The starting design is a 66-residue minibinder against XdhC, a xanthine dehydrogenase accessory protein from Pseudomonadota.

Target sequence, possibly a single domain: MMHVVLFGAGHVGHALANVLGMLPCVVQWVDARDELFPDEVPANVQIEATDAPEAIVDEAPAGSYFIVMTHDHSLDFTLTQRIMRRRDFAYFGLIGSKTKRVKFERRLIERGLAPERLQEMTCPIGVEGIADKAPPAIALAVAAQVLRVREAVRASATAGAAA

Starting binder: RSNLGLSPENEARMQKMFRDMRGYLAAHPQLSEEEARELLDFNWRKFVRRQRVDVSLEEMWAEFRR

Predicted starting complex, target first:
């Protein structure tokens, strides 16, 4: 099953956690603000109310799906930098505009990221063609994108076994 | 009632976790036994970390399947 790490318990994070709770995956749902989380979550979702989200990045298994959608631009970059230190994730999606992507890419290069790795970060997050910014619409676009990546990972594993 | 040596509080927490997992699996009948074990592994990691208990995944899986 996919191991998803979802950073952010704002409106989009809630909508996405609801969608992911219905899918065959496991989800670590991370935000320092414990009061934002619902009282109960599905058995495949775990609340991680922590001030140390980088530890969650470090401890996540290989092949994890990282989704960053916090309320805080500085925290988004901290998590982005930590995730990009890894080379073993299946997916990294970051909420934001094309302008935010360009700014983050420049900062990553300034901090030593090889430019060919910039394509490993998806921003704006979600499948193209959905302009609706309502939280449920964004959540659907992200969930669809994550499922498409899962299919690509499965296809690569099957092709490798056949080869 | 497990034979895992858990306190009454931790036994109750484990049994609630099992009920929630069984409810989830019943709503997703397409999931394989391997995927059910992956779900237990996910829940087991948090359980042993939070409750600071020494129960192996294998022991908890055997108990879950009883």
């Amino acid at each position: 099953m996919m191991h998803v790490v979802l950073f952010g318990a704002g409106h989009v994070g809630h909508a996405l956690a609801n969608v992911l709770g219905m899918l065959p995956c496991v989800v670590q749902w991370v935000d320092a603000r414990d009061e934002l989380f619902p009282d109960e979550v599905p058995a495949n979702v775990q609340i991680e109310a922590t001030d140390a989200p980088e530890a969650i990045v470090d401890e996540a298994p290989a092949g994890s799906y990282f989704i960053v959608m916090t309320h805080d631009h500085s925290l988004d970059f901290t998590l982005t930098q930590r995730i990009m230190r890894r080379r073993d994730f299946a997916y990294f999606g970051l909420i934001g505009s094309k302008t935010k992507r360009v700014k983050f890419e420049r900062r990553l290069i300034e901090r030593g990221l090889a430019p060919e790795r910039l394509q490993e970060m998806t921003c704006p997050i979600g499948v193209e063609g959905i302009a609706d910014k309502a939280p449920p619409a964004i959540a659907l676009a992200v969930a669809a994108q994550v499922l498409r990546v899962r299919e690509a990972v499965r296809a690569s594993a099957t092709a490798g076994a056949a080869a | 009632r497990s034979n895992l040596g858990l306190s009454p509080e931790n036994e109750a927490r484990m049994q609630k976790m099992f009920r929630d997992m069984r409810g989830y699996l019943a709503a997703h009948p397409q999931l394989s036994e391997e995927e059910a074990r992956e779900l237990l592994d996910f829940n087991w990691r948090k359980f042993v970390r939070r409750q600071r208990v020494d129960v192996s995944l294998e022991e908890m899986w055997a108990e879950f399947r009883r």

The binder's second helix lies across the target's strands and nearby loops, with binder Phe42 resting on target His3, Val26, Val27, Gln28, Asn44 and Gln46. Binder Tyr24, in the first helix, and His28, in the following loop, hydrogen-bond to the backbone of target Leu23 and Met22, respectively. All structures and binding effects here are computed, not measured in a laboratory. Each variant adds a mutation to the working design, meaning the best binder so far.

## L39N

As a result of L39N, much of the predicted affinity is lost. Binder Leu39, in the second helix, packs against target Asn44, whereas the asparagine cannot be placed reliably. A smaller, polar side chain probably cannot replace that packing.

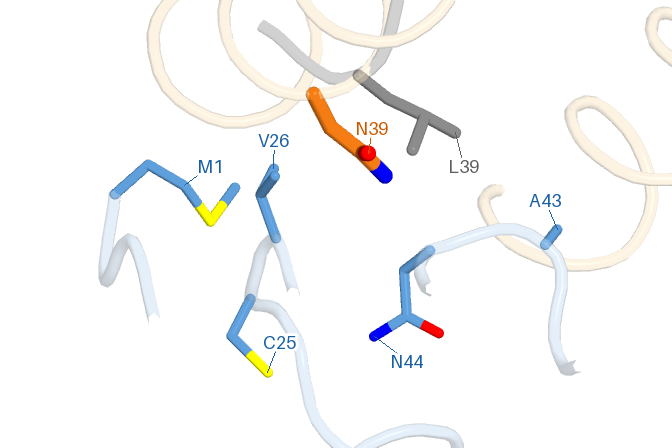
L39N beside target Ala43 and Asn44, with the old side chain gray, the new one orange and target residues blue. These views use one predicted model apiece and draw its polar contacts as dashes; the discussion ignores those that don't recur across predictions.

## D20K

The binding outlook for D20K is likely neutral. Binder Asp20, in the first helix, only grazes target Ala43. Lysine packs against target Pro42 and Ala43 and hydrogen-bonds to the Val41 backbone. The cost of ordering a flexible side chain may cancel these gains, and the binder keeps Asp20.

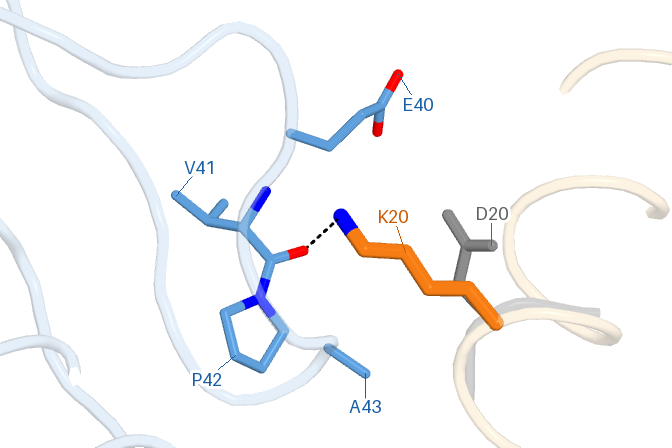
D20K with target Glu40, Val41, Pro42 and Ala43.

## H28L

Going by the prediction, H28L likely enhances binding. This loop position trades a hydrogen bond to the target's Met22 backbone for packing against Leu23. Elsewhere, binder Tyr24 loses its hydrogen bond to target Asn44, and binder Arg49 its salt bridge to target Glu48. The leucine-to-leucine contact may outweigh these polar interactions, for which water competes. H28L joins the working design.

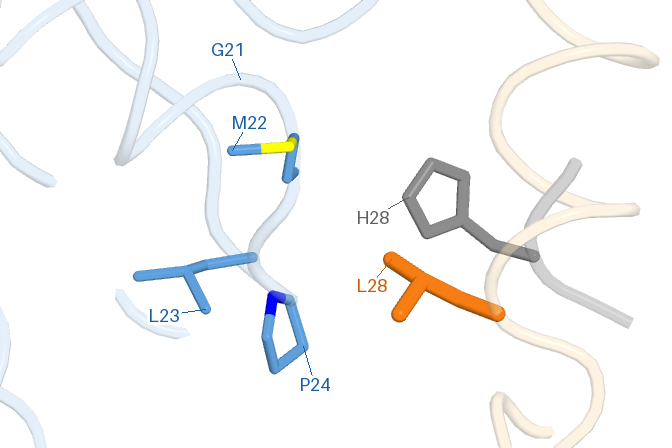
H28L with target Met22, Leu23 and Pro24.

## R49E

With R49E, affinity is expected to decrease. Binder Arg49, in the second helix, now only brushes target Glu48, and glutamate finds no lasting contact. Among other shifts, binder Glu38 loses its hydrogen bond to target Met1. Putting a negative charge near target Glu48 is a plausible cause.

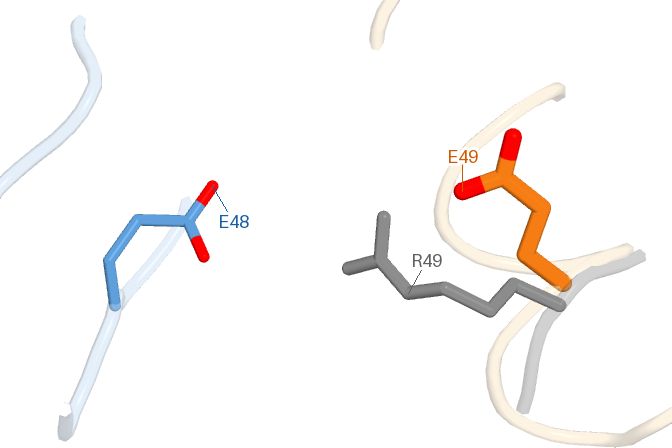
R49E with target Glu48.

## E35Q

The E35Q variant's affinity is estimated to be close to that of the working design. Both side chains pack against target Met1 from the second helix, so the charge seems unimportant for this contact. Binder Glu35 stays.

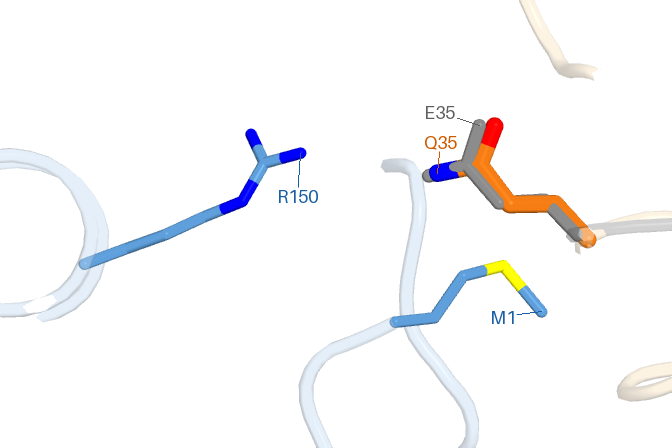
E35Q with target Met1 and Arg150.

## L31F

L31F results in a predicted loss of affinity. Leu31, in the binder's loop, rests on target Pro24, but phenylalanine makes no stable contact with the target. The larger, rigid ring presumably cannot settle where leucine does.

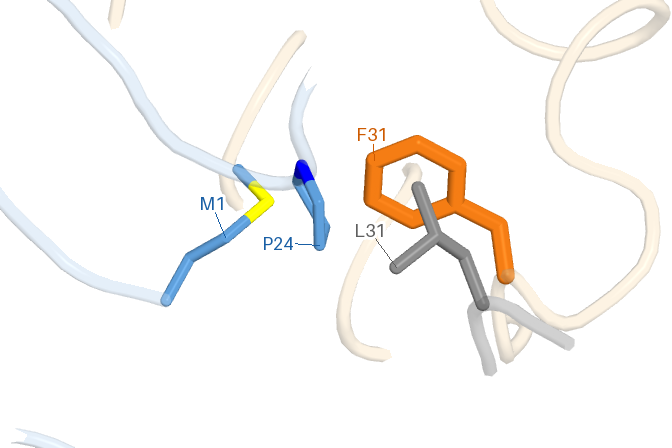
L31F with target Met1 and Pro24.

## L28F

For L28F, the computed binding outlook is negative. Binder Leu28 packs against target Leu23, while phenylalanine spreads over Met22 and Pro24 as well. Touching more of the target need not mean fitting it better, and the contacts alone do not explain the decline.

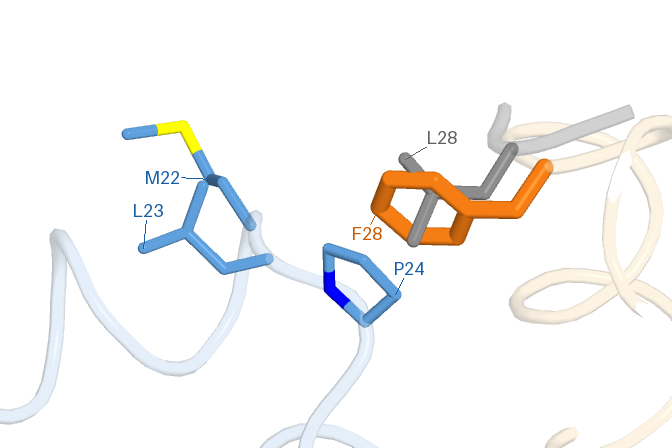
L28F with target Met22, Leu23 and Pro24.

## N43R

The modelling says N43R likely diminishes binding sharply. Binder Asn43, in the second helix, hydrogen-bonds to the backbone of target Ala43, and so does arginine. Its neighbours shift, however. Binder Lys46 gains a salt bridge to target Glu48, but binder Glu38 and Phe42 lose their hydrogen bonds, and binder Leu39 moves from target Asn44 to Met1. The long side chain may disturb how the helix sits.

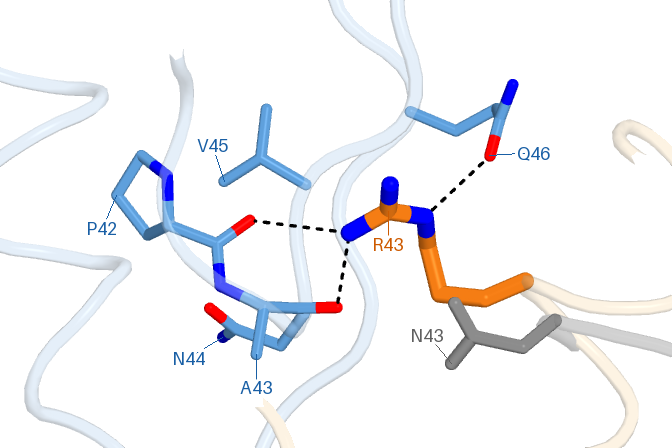
N43R with target Ala43, Asn44 and Gln46.

## F42L

With F42L, predicted affinity falls steeply. Binder Phe42 covers target Val26, Val27, Gln28, Asn44 and Gln46, and its backbone hydrogen-bonds to that last residue. Leucine keeps only the contact with target Val26, suggesting that this patch needs a broad ring and that hydrophobicity alone is insufficient.

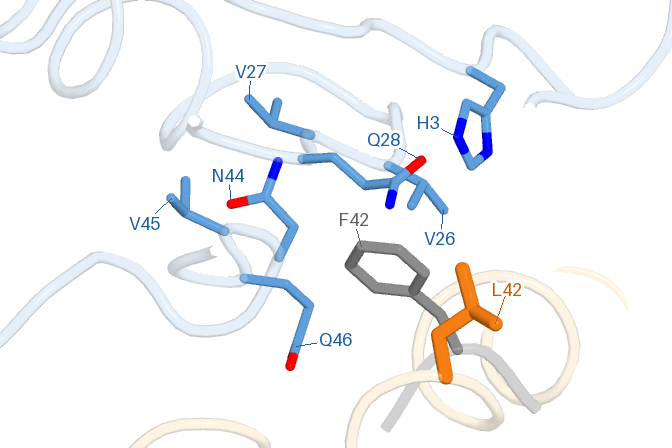
F42L with target Val26, Val27, Gln28, Asn44 and Gln46.

## L39I

The L39I variant's affinity is estimated to be far below that of the working design. Isoleucine keeps leucine's contact with target Asn44 and adds Met1, Pro24 and Val26. Meanwhile, binder Glu35 and Glu38 let go of target Met1, and binder Phe42 of target Val27. Branching next to the backbone may displace these neighbours, and it is also less favorable in a helix.

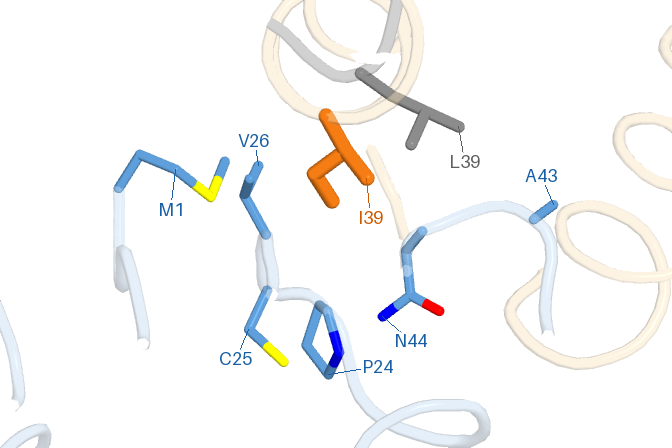
L39I with target Met1, Pro24, Val26 and Asn44.

## E38Q

As a result of E38Q, predicted affinity is essentially neither gained nor lost. Glutamine preserves the hydrogen bond from the second helix to the target's Met1 backbone and adds packing there. The negative charge appears dispensable, but the mutation is not carried forward.

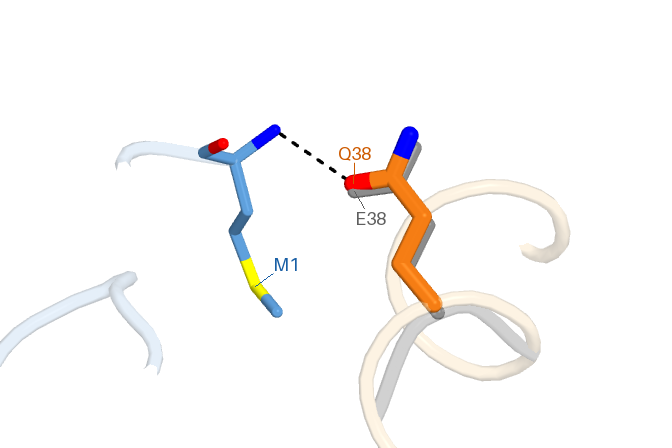
E38Q with target Met1.

## Y24L

The predicted binding outlook for Y24L is negative. In the working design, Tyr24 hydrogen-bonds to the backbone of target Leu23 and Cys25 and leans on target Asn44. Leucine retains the packing but has no hydroxyl for those bonds, which probably accounts for the loss.

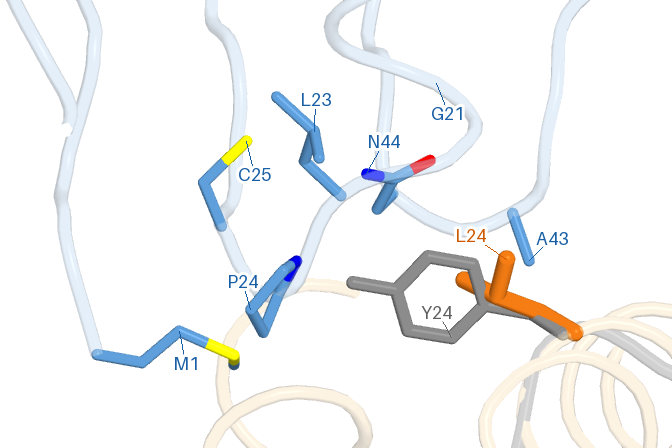
Y24L with target Leu23, Cys25 and Asn44.

## N43E

According to the prediction, N43E greatly diminishes binding. Binder Asn43 hydrogen-bonds to the target's Ala43 backbone, while no dependable arrangement emerges for glutamate, which cannot donate such a bond when charged. Since arginine keeps the bond and also fares badly, small size or neutrality probably matters too.

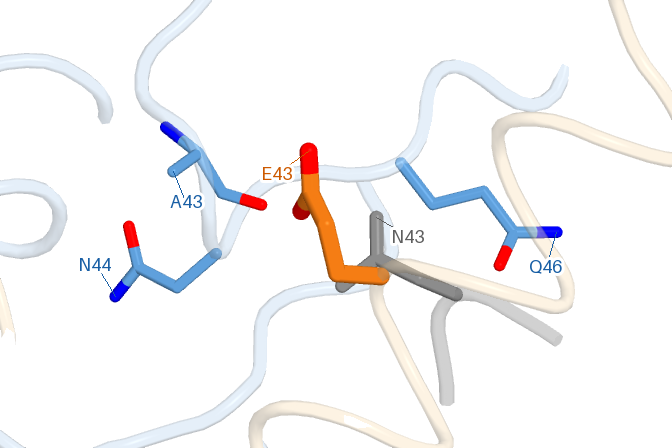
N43E with target Ala43, Asn44 and Gln46.

## M21E

With M21E, affinity is expected to drop a long way. Both side chains only skim target Ala43 from the first helix, so direct contacts do not explain it. Methionine might support the binder's own packing in a way a charged residue cannot.

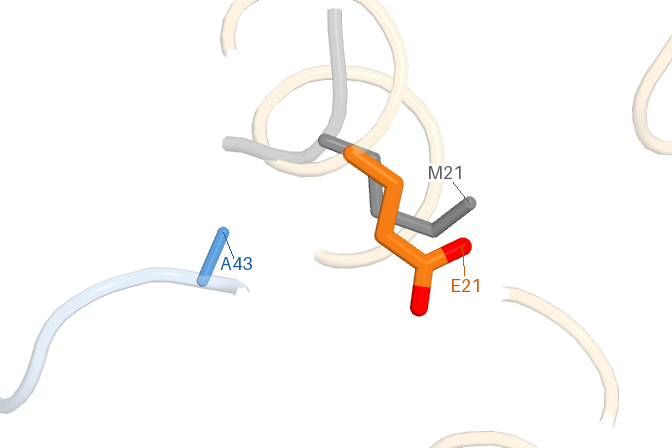
M21E with target Ala43.

## L28I

The L28I variant's estimated affinity is about level with the working design's. Isoleucine packs against target Leu23 just as leucine does, so this loop site seems to prefer a medium aliphatic side chain to either ring tried. Binder Leu28 remains.

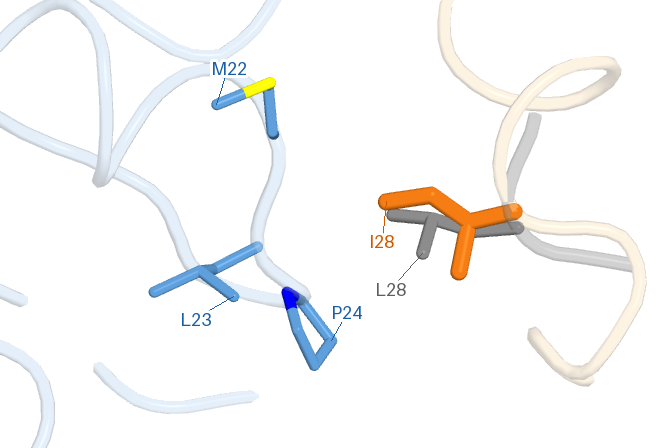
L28I with target Met22, Leu23 and Pro24.

## F42I

F42I brings a large loss of predicted affinity. Isoleucine reaches target Val26 and Gln46 but gives up the ring's contacts with Val27, Gln28 and Asn44. Binder Glu38 also loses its bond to target Met1. Like leucine, isoleucine appears too small to span the patch.

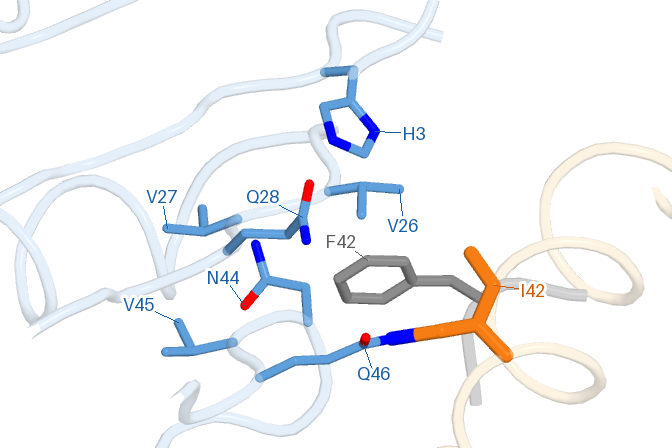
F42I with target Val26, Val27, Gln28, Asn44 and Gln46.

## E38R

The modelled binding outlook for E38R is negative. Arginine packs against target Met1 and hydrogen-bonds to His3, and binder Lys46 gains a bond to the target's Ile47 backbone. However, the bond to the target's Met1 backbone disappears. Glutamate and glutamine both make it, so it may be what counts here.

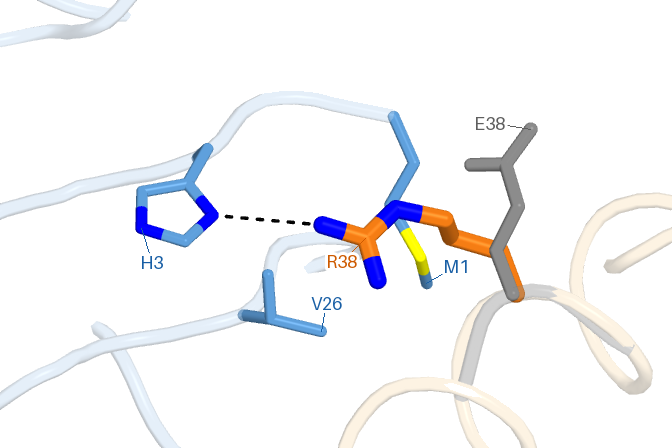
E38R with target Met1, His3 and Val26.

## K46F

From what the modelling says, K46F likely enhances binding. Binder Lys46, in the second helix, packs against target Gln46, while phenylalanine also covers Gln28 and Glu48. Binder Asn43 and Arg50 gain hydrogen bonds to target Gln46 as binder Phe42 loses its own, and binder Arg49 regains its salt bridge to target Glu48. A flat ring one turn from binder Phe42 plausibly seats the helix better on the strands. K46F is kept.

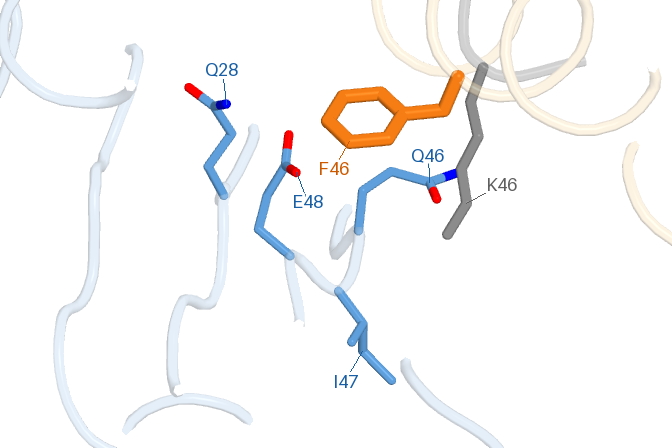
K46F with target Gln28, Gln46, Ile47 and Glu48.

## What the target wants

The best design overall carries H28L and K46F, and is predicted to bind far better than the starting one.

Final binder: RSNLGLSPENEARMQKMFRDMRGYLAALPQLSEEEARELLDFNWRFFVRRQRVDVSLEEMWAEFRR

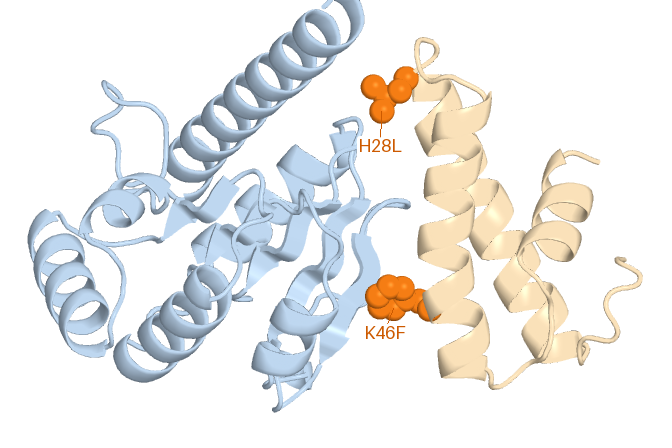
The final complex, with the target pale blue, the binder pale orange and the H28L and K46F side chains as orange spheres.

The predictions favor a helix that lays aromatic rings, binder Phe42 and Phe46, across the target's strands around Val26, Gln28 and Gln46. Beside them, binder Leu39 and Asn43 tolerate none of the replacements tried, which suggests a close fit at target Ala43 and Asn44. Around target Leu23 and Pro24, the favored binder residues are tyrosine at 24 for backbone hydrogen bonds, leucine or isoleucine at 28, and leucine at 31. Binder position 38 accepts glutamate or glutamine for its bond to the target's Met1 backbone, and positions 20 and 35 tolerate the charge changes tried.

In the binder, the predictions argue against smaller aliphatic residues at 42, asparagine or isoleucine at 39, long charged side chains at 43, phenylalanine at 28 or 31, leucine at 24, arginine at 38, and glutamate at 21 or 49.